# Edits to a minibinder against a DUF4143 domain-containing protein

The target was a DUF4143 domain-containing protein from Eubacteriales.

Target sequence: MSGAFFESYVFSEIYKSYLNAGKEPPIYYYRDKDKKEIDLIIYENGALYPIEIKKSASPGKEAIKHFGVLEPVTEPDKFGELSQTKIKIGNGAVVCMANDLLPIDAKNWYVPAWMI

Starting binder sequence: SITPKEADEIFDIVLRDYGDEFKKILDNMPNGTTLPLEINIEIKSGKIWKVLVILVKDSNGKQRINIFRSLRPIGQ

Predicted complex (target, then binder):
Amino acid sequence: MSGAFFESYVFSEIYKSYLNAGKEPPIYYYRDKDKKEIDLIIYENGALYPIEIKKSASPGKEAIKHFGVLEPVTEPDKFGELSQTKIKIGNGAVVCMANDLLPIDAKNWYVPAWMI
Amino acid sequence: SITPKEADEIFDIVLRDYGDEFKKILDNMPNGTTLPLEINIEIKSGKIWKVLVILVKDSNGKQRINIFRSLRPIGQ
């Protein structure tokens, strides 16, 4: 199974899960002028959840190298009122062929494709 | 699903048609805030895409526009 086919399979499974729940899938693709890409982003409950898809049982940490493009810089939480329009960056995932759910770092996980 | 070529076309159209408006909004936003906006973009093929735009103003007042495109066209 090629990497392109694996990617399509994962997209389809996530997309279908939202449709089966009766929801318009809140699923997006990120690409900027520097051609940095994130395969899939879920925007839900005021948060962005970045997802990469890798056909590998043991993908490296480089798979999340572009998740940082989403991070805003903010200090207004000191006063509350200054942060009225804030987007959170939620936990991220590399959906892959690993057997188990494994942490990458504090926010990000390797996620087996069969768990989705 | 969306192709990189379609994504780049959408990016260009968003900035062409909404860039000045986004700049005005960003100029008036408090530092350290973000603002999500949803718009629909028609590309040359006639396909219409849902686009999530996030306007970002950091604590130093530096401005960014992040553009996210739906995976599939929304309309007939």
């Amino acid at each position: 199974m090629s990497g392109a086919f694996f990617e399509s399979y994962v997209f389809s499974e996530i997309y279908k899960s939202y449709l089966n729940a009766g929801k318009e899938p809140p699923i997006y693709y990120y690409r900027d002028k520097d051609k940095k890409e994130i395969d899939l982003i879920i925007y839900e409950n005021g948060a962005l959840y970045p997802i990469e898809i890798k056909k590998s049982a043991s993908p490296g940490k480089e798979a999340i190298k572009h998740f940082g493009v989403l991070e805003p810089v903010t200090e207004p939480d000191k006063f509350g009122e200054l942060s009225q329009t804030k987007i959170k960056i939620g936990n991220g995932a590399v959906v892959c062929m690993a057997n188990d759910l494994l942490p990458i770092d504090a926010k990000n996980w390797y996620v087996p494709a069969w768990m989705i | 699903s969306i192709t990189p070529k379609e994504a780049d076309e959408i990016f260009d159209i968003v900035l062409r048609d909404y860039g000045d408006e986004f700049k005005k909004i960003l100029d008036n936003m408090p530092n350290g805030t973000t603002l999500p906006l949803e718009i629909n973009i028609e590309i040359k093929s006639g396909k219409i895409w849902k686009v999530l735009v996030i306007l970002v103003k950091d604590s130093n007042g530096k401005q960014r526009i992040n553009i996210f495109r739906s995976l599939r066209p929304i309309g007939q």

Every structure and effect reported here was computed, and none was measured.

Design 1. Changing the binder's Phe68 to Lys produced much weaker predicted binding than the starting sequence, which remained the working design. Phe68, on the third strand, had rested against the target's Tyr28, Tyr30, Ile41 and Leu70. The variant could not be placed reliably, presumably because this aromatic and aliphatic patch could not compensate for burying a charge.

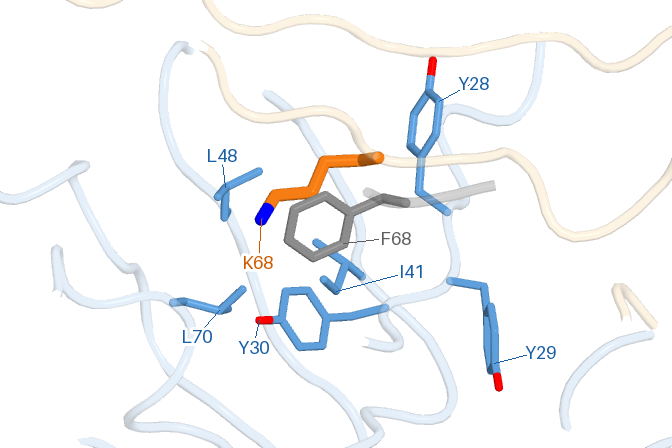
Phe68 to Lys near the target's Tyr28, Tyr30, Ile41 and Leu70, with the old side chain gray, the new one orange and target residues blue. The close-ups each come from a single predicted structure, whose polar contacts are dashed; the text counts only contacts that most of the models share.

Design 2. For the Asn66 to Ile variant, binding was expected to be far weaker than the working design's. Asn66, also on the third strand, had only grazed the target's Tyr30 and Val69. Isoleucine gave no dependable complex, so added hydrophobicity alone was not enough here; its branching near the backbone may have fitted poorly.

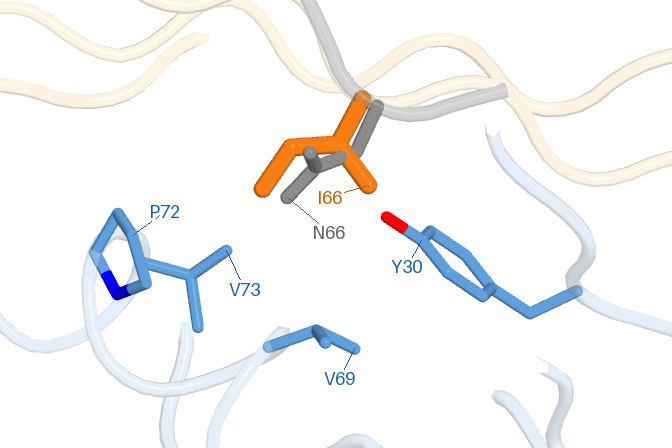
Asn66 to Ile beside the target's Tyr30, Val69, Pro72 and Val73.

Design 3. With Leu52 to Lys and Phe68 to Ile, the binder was predicted to hold the target much less tightly. Leu52, on the second strand, had lain against the target's Tyr28 and Tyr43, and it shared Tyr28 with Phe68. The pair of edits left the binding mode unresolved. Either the new charge or the lost ring could have been responsible.

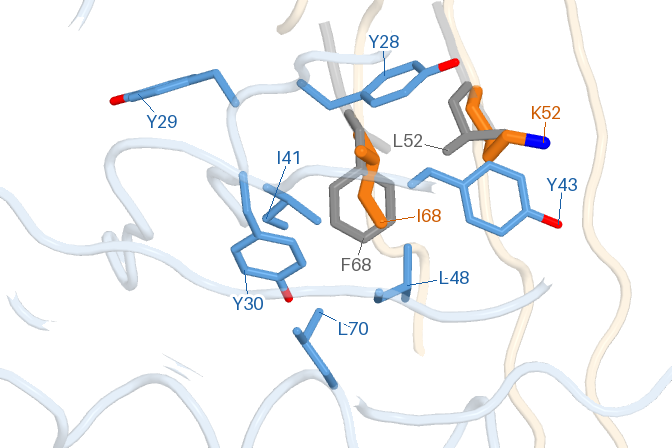
Leu52 to Lys and Phe68 to Ile near the target's Tyr28, Tyr30, Ile41 and Tyr43.

Design 4. In the model, Leu52 to Tyr greatly weakened the interface. No trustworthy arrangement emerged to replace leucine's packing on the target's Tyr28 and Tyr43. A rigid, hydroxyl-bearing ring was perhaps too large for a space that a compact aliphatic side chain had filled.

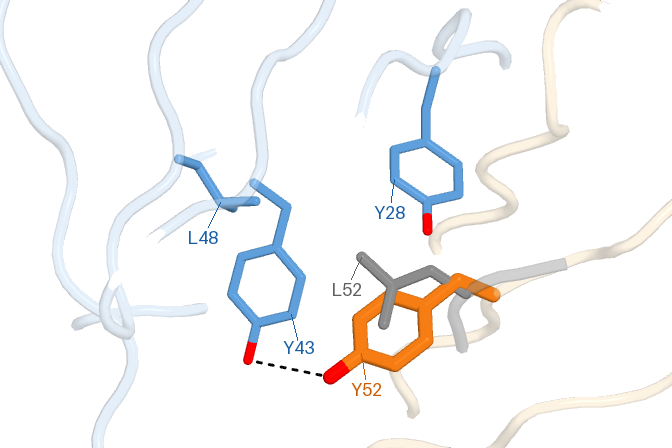
Leu52 to Tyr beside the target's Tyr28, Tyr43 and Leu48.

Design 5. The Asn66 to Phe variant, set against the working design, was a stronger predicted binder and took its place. Where asparagine had scarcely reached the target, the ring packed against Tyr30, Leu70, Pro72 and Val73. The binder's Val56 also met Val73, and its Arg64 exchanged a hydrogen bond to the target's Glu71 backbone for packing on Pro72. A flat ring appeared to cover this nonpolar surface in a way that isoleucine could not.

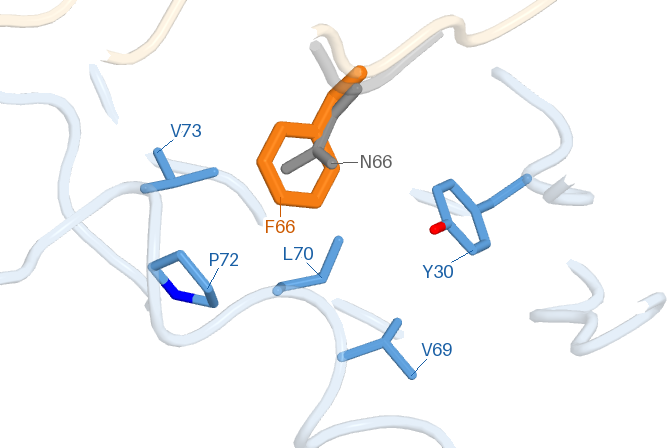
Asn66 to Phe among the target's Tyr30, Leu70, Pro72 and Val73.

Design 6. The Pro36 to Phe variant was predicted to lose much of its affinity. Pro36, on the first strand, had touched the target's Ile87. Phenylalanine kept that contact and added Tyr43, while the binder's Asp8 stopped packing on the target's Arg31. These changes did not readily explain so large a loss, though the extra bulk may have shifted the binder.

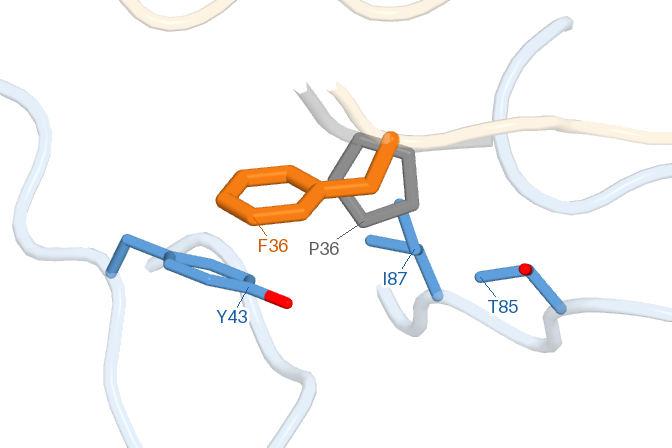
Pro36 to Phe near the target's Tyr43, Thr85 and Ile87.

Design 7. Asp8 to Tyr produced far weaker computed binding. From the first helix, Asp8 had formed salt bridges with the target's Arg31 and Lys35, whereas tyrosine found no lasting partner. The binder's Ile2 and Ala7 also left the target's Tyr29, and Pro4 left Arg31. Despite new packing by the binder's Ile54 and Arg69, losing the charge pairing seemed to release this end of the helix.

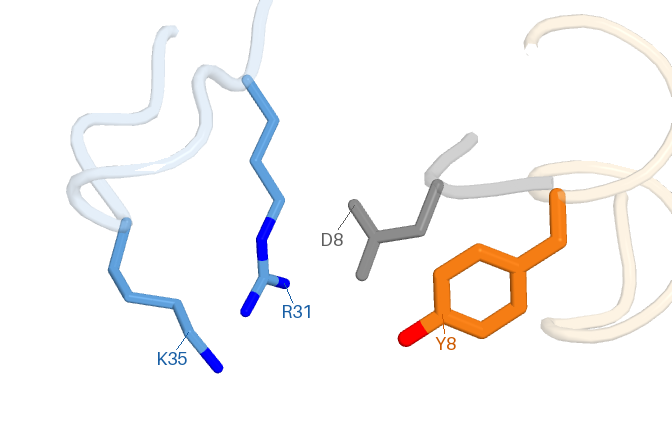
Asp8 to Tyr opposite the target's Arg31 and Lys35.

Design 8. For Phe68 to Arg, binding was expected to fall far below the working design's. The packing on the target's Tyr28, Tyr30, Ile41 and Leu70 gave way to an uncertain complex. Arginine can stack on aromatic rings, but as with lysine, its charge was probably too costly to bury here.

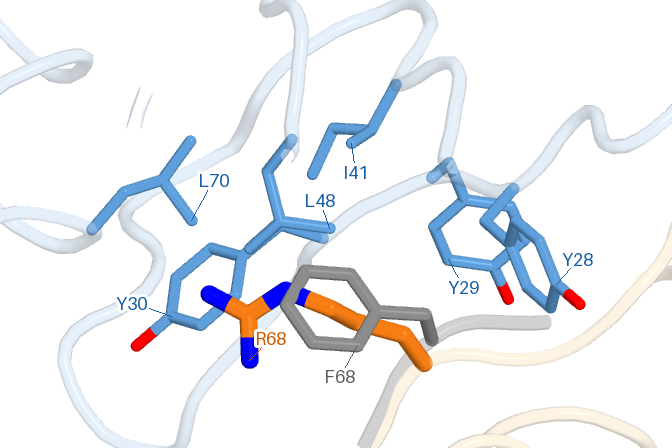
Phe68 to Arg near the target's Tyr28, Tyr30, Ile41 and Leu70.

Design 9. The Ile54 to Arg variant was modelled as binding much less tightly. Ile54, on the second strand, had sat against the target's Leu48 and Ile87, and with arginine the binder had no convincing placement. Those aliphatic neighbours offered no hydrogen-bonding groups to a charged side chain, which probably accounted for the loss.

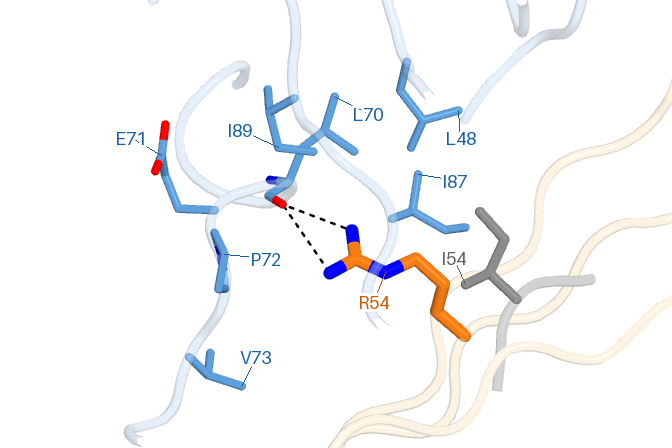
Ile54 to Arg near the target's Leu48, Val73 and Ile87.

Design 10. According to the model, Arg64 to Tyr weakened the interface. Both side chains packed on the target's Pro72 from the third strand. Farther away, the binder's Arg69 gained contact with the target's Tyr29, but Ile2, Pro4 and Ala7 lost their hold on Tyr29 and Arg31. The local contacts did not explain the decline, which may have reflected that distant loosening.

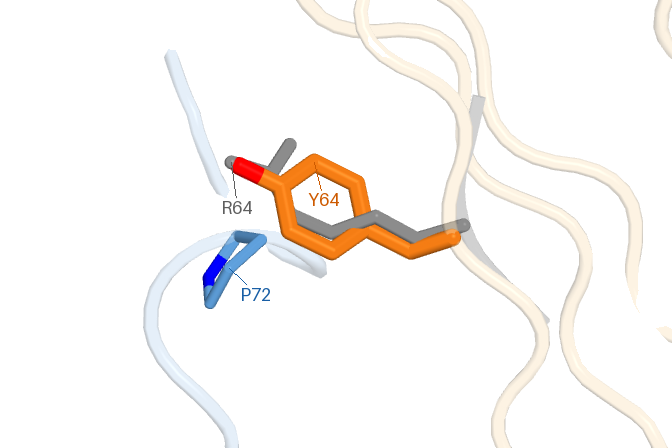
Arg64 to Tyr beside the target's Pro72.

Design 11. Set against the working design, the variant with Phe66 to His and Ser70 to Val was a much weaker predicted binder. Histidine kept the target's Val73 but gave up Tyr30, Leu70 and Pro72. At the binder's position 70, valine packed on the target's Tyr28, which serine had only brushed, while the binder's Leu71 lost the target's Ile27. The smaller, more polar ring was a plausible cause, although the edits were not tested separately.

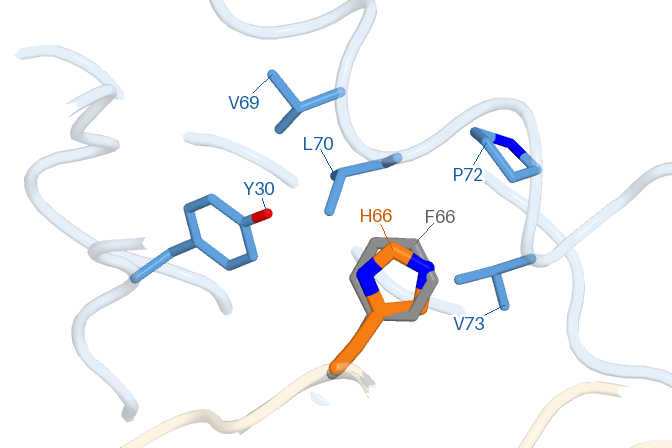
Phe66 to His near the target's Tyr30, Leu70, Pro72 and Val73.

Design 12. The Val56 to Gln variant was expected to suffer a large loss of affinity. Valine, on the second strand, had touched the target's Val73. Glutamine kept this contact, packed on Pro72 and hydrogen-bonded to its backbone, but the binder's Phe66 came away from the target's Tyr30 and Leu70. The longer side chain apparently gained its contacts at the expense of more valuable ones next door.

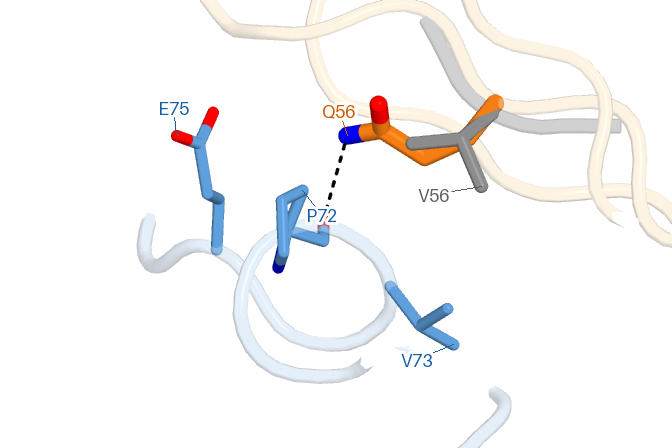
Val56 to Gln beside the target's Pro72, Val73 and Glu75.

Design 13. Pro36 to Ala and Leu71 to Met together produced tighter predicted binding, and both entered the working design. Alanine only skimmed the target's Tyr43 and Ile87. Methionine, in the loop after the third strand, kept leucine's packing on the target's Phe11, Ile27, Tyr28, Tyr29 and Leu40 and added a main-chain hydrogen bond with Ile27, though later models did not always show it. The binder's Ile54 also reached the target's Val73. A smaller residue at 36 or a more flexible one at 71 may have improved the fit, but neither could be credited alone.

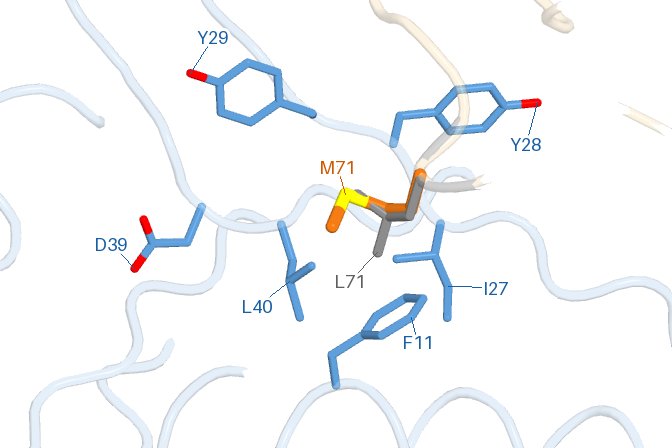
Leu71 to Met among the target's Phe11, Ile27, Tyr28, Tyr29 and Leu40.

Design 14. For Val56 to Leu, binding was expected to be weaker than the working design's. Leucine added the target's Pro72 to valine's contact with Val73, but the binder's Ile54 lost Val73 and its Phe66 lost Tyr30. Since a nonpolar replacement disturbed Phe66 as glutamine had, size was the likely common problem.

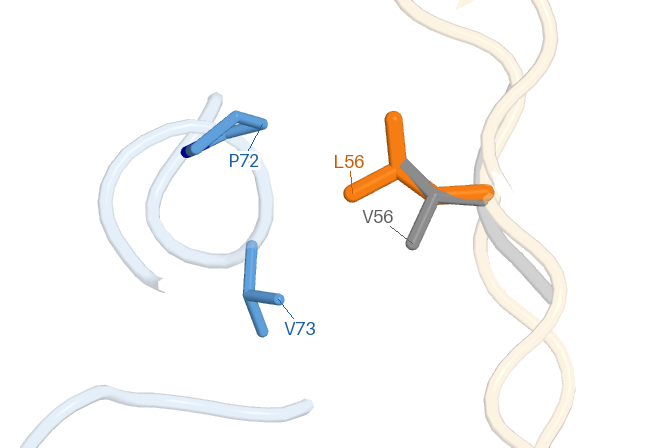
Val56 to Leu beside the target's Pro72 and Val73.

Design 15. The Arg69 to Ser variant was predicted to bind more tightly and became the working design. On the third strand, serine preserved the main-chain hydrogen bond with the target's Tyr29 but gave up arginine's packing on Arg31 and hydrogen bond to its backbone. The binder's Ala7 now reached Arg31, and its Phe11 reached the target's Asp32. Removing a long, positive side chain from beside Arg31 may have eased repulsion and let the helix settle closer.

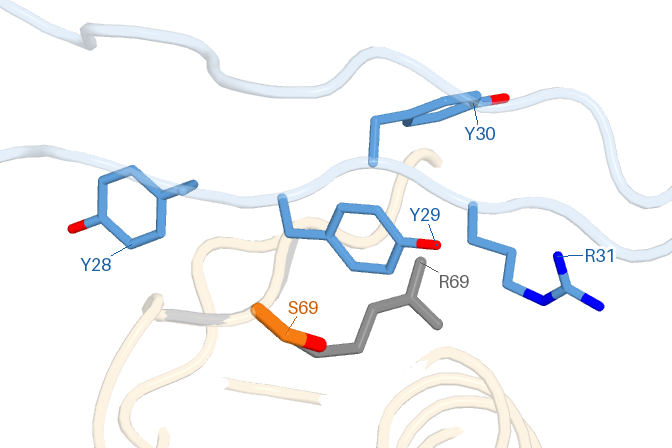
Arg69 to Ser near the target's Tyr29 and Arg31.

Design 16. In the model, Ile54 to Phe with Met71 to Trp weakened the interface. Phe54 added the target's Tyr43 to the existing contacts with Leu48, Val73 and Ile87. Trp71 retained the target's Phe11 and Ile27 and hydrogen-bonded to the latter through the main chain, but lost Tyr28, Tyr29 and Leu40. The binder's Thr34 also switched its hydrogen bond from the target's Thr85 backbone to that of Val73. The indole may have been too broad for methionine's site, though either edit could have contributed.

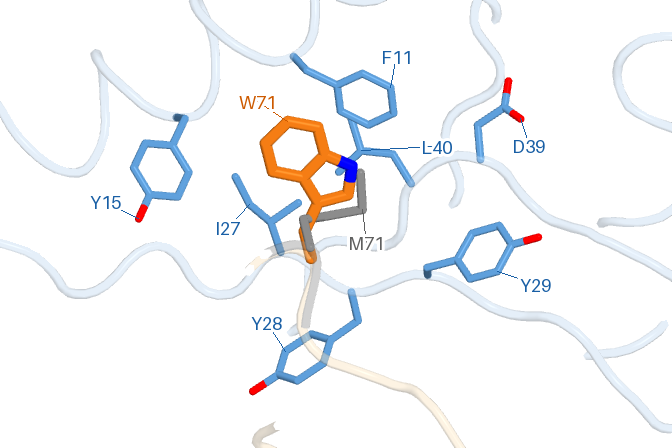
Met71 to Trp near the target's Phe11, Ile27, Tyr28, Tyr29 and Leu40.

Design 17. The variant with Lys50 to Ala and Ser70 to Gly was a roughly equivalent predicted binder, and the working design was kept. On the second strand, alanine gave up lysine's salt bridge with the target's Glu24 and most of its contact with Tyr28. Glycine, like serine, hardly met Ile27 and Tyr28. The binder's Asp8 lost its bridge to the target's Lys35, while Thr34 and Ala36 gained packing on the target's Ile87 and Tyr43, respectively. The lost bridges were apparently either minor or offset.

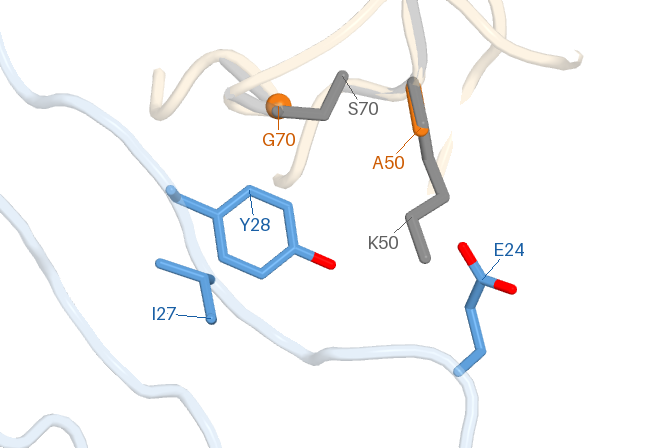
Lys50 to Ala and Ser70 to Gly near the target's Glu24, Ile27 and Tyr28.

Design 18. The Phe68 to Val variant was predicted to lose affinity sharply. Valine touched the target's Tyr28, Tyr29 and Tyr30 but no longer reached Ile41 or Leu70. The binder's helix also lost links to the target's Asp32 and Lys35. Nonpolar character alone was thus insufficient, and the site seemed to need the ring's reach.

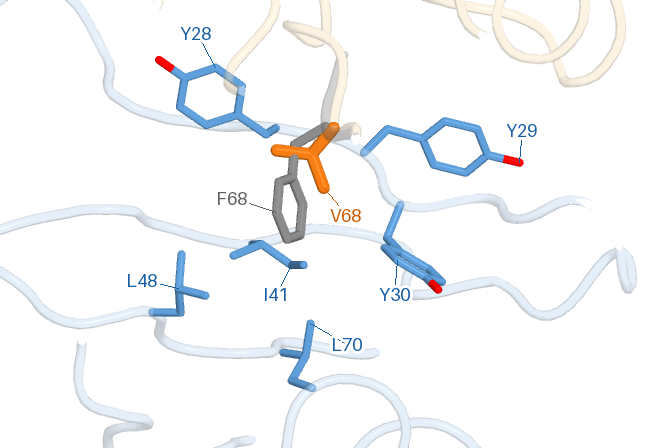
Phe68 to Val near the target's Tyr28, Tyr30, Ile41 and Leu70.

Design 19. Ile2 to Tyr produced much weaker modelled binding. Ile2, in the N-terminal loop, had rested on the target's Tyr29. Tyrosine lay instead against the target's Ser8 and Phe11, with a backbone hydrogen bond to Glu7. The binder's Thr3 and Phe11 took up Tyr29, but Pro4, Ala7 and Asp8 all stopped packing on the target's Arg31. The larger residue appeared to draw the helix out of position.

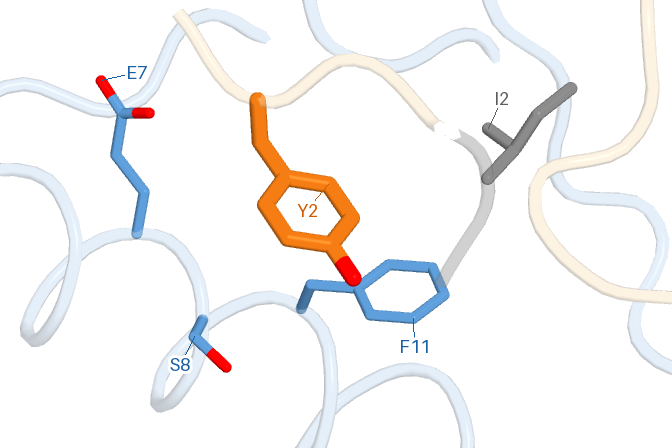
Ile2 to Tyr near the target's Glu7, Ser8 and Phe11, with the old binder superimposed on the new pose.

The best design overall was design 15, which carried Pro36 to Ala, Asn66 to Phe, Arg69 to Ser and Leu71 to Met. Its interface was modelled with confidence, and its predicted binding was far stronger than the starting binder's.

Final binder sequence: SITPKEADEIFDIVLRDYGDEFKKILDNMPNGTTLALEINIEIKSGKIWKVLVILVKDSNGKQRIFIFSSMRPIGQ

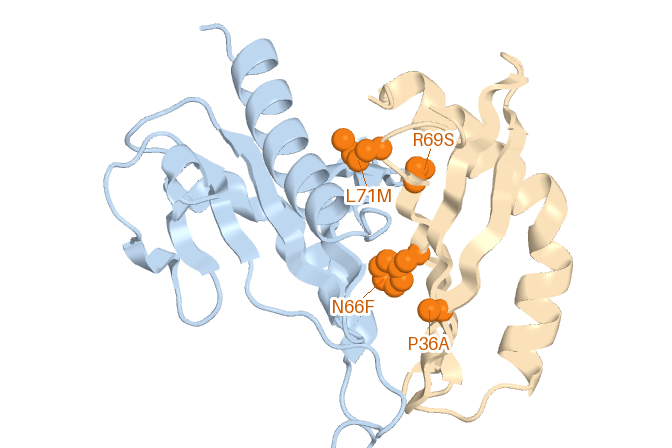
The whole final complex, with the target pale blue, the binder pale orange and the side chains that differ from the start as orange spheres.

For this target, the predictions favored a binder strand paired with the target's Tyr29 and flanked by well-fitted nonpolar side chains. Phenylalanine at binder positions 66 and 68 covered the surface formed by the target's Tyr28, Tyr30, Ile41, Leu70, Pro72 and Val73. Leu52, Ile54 and a small Val56 supported these rings, while Met71, adopted together with Ala36, lay against the target's Phe11, Ile27 and Leu40. At the helical end, the models preferred Ile2 on the target's Tyr29, an acidic residue at 8 facing Arg31 and Lys35, and serine over arginine at 69.

The predictions disfavored positive charge at binder positions 54 and 68, small or branched substitutes for the rings at 66 and 68, longer side chains at 56, and aromatic replacements at 2, 8, 36, 52 and 64. Added contacts tended not to help when they displaced Phe66 or drew the helix away from the target's Arg31.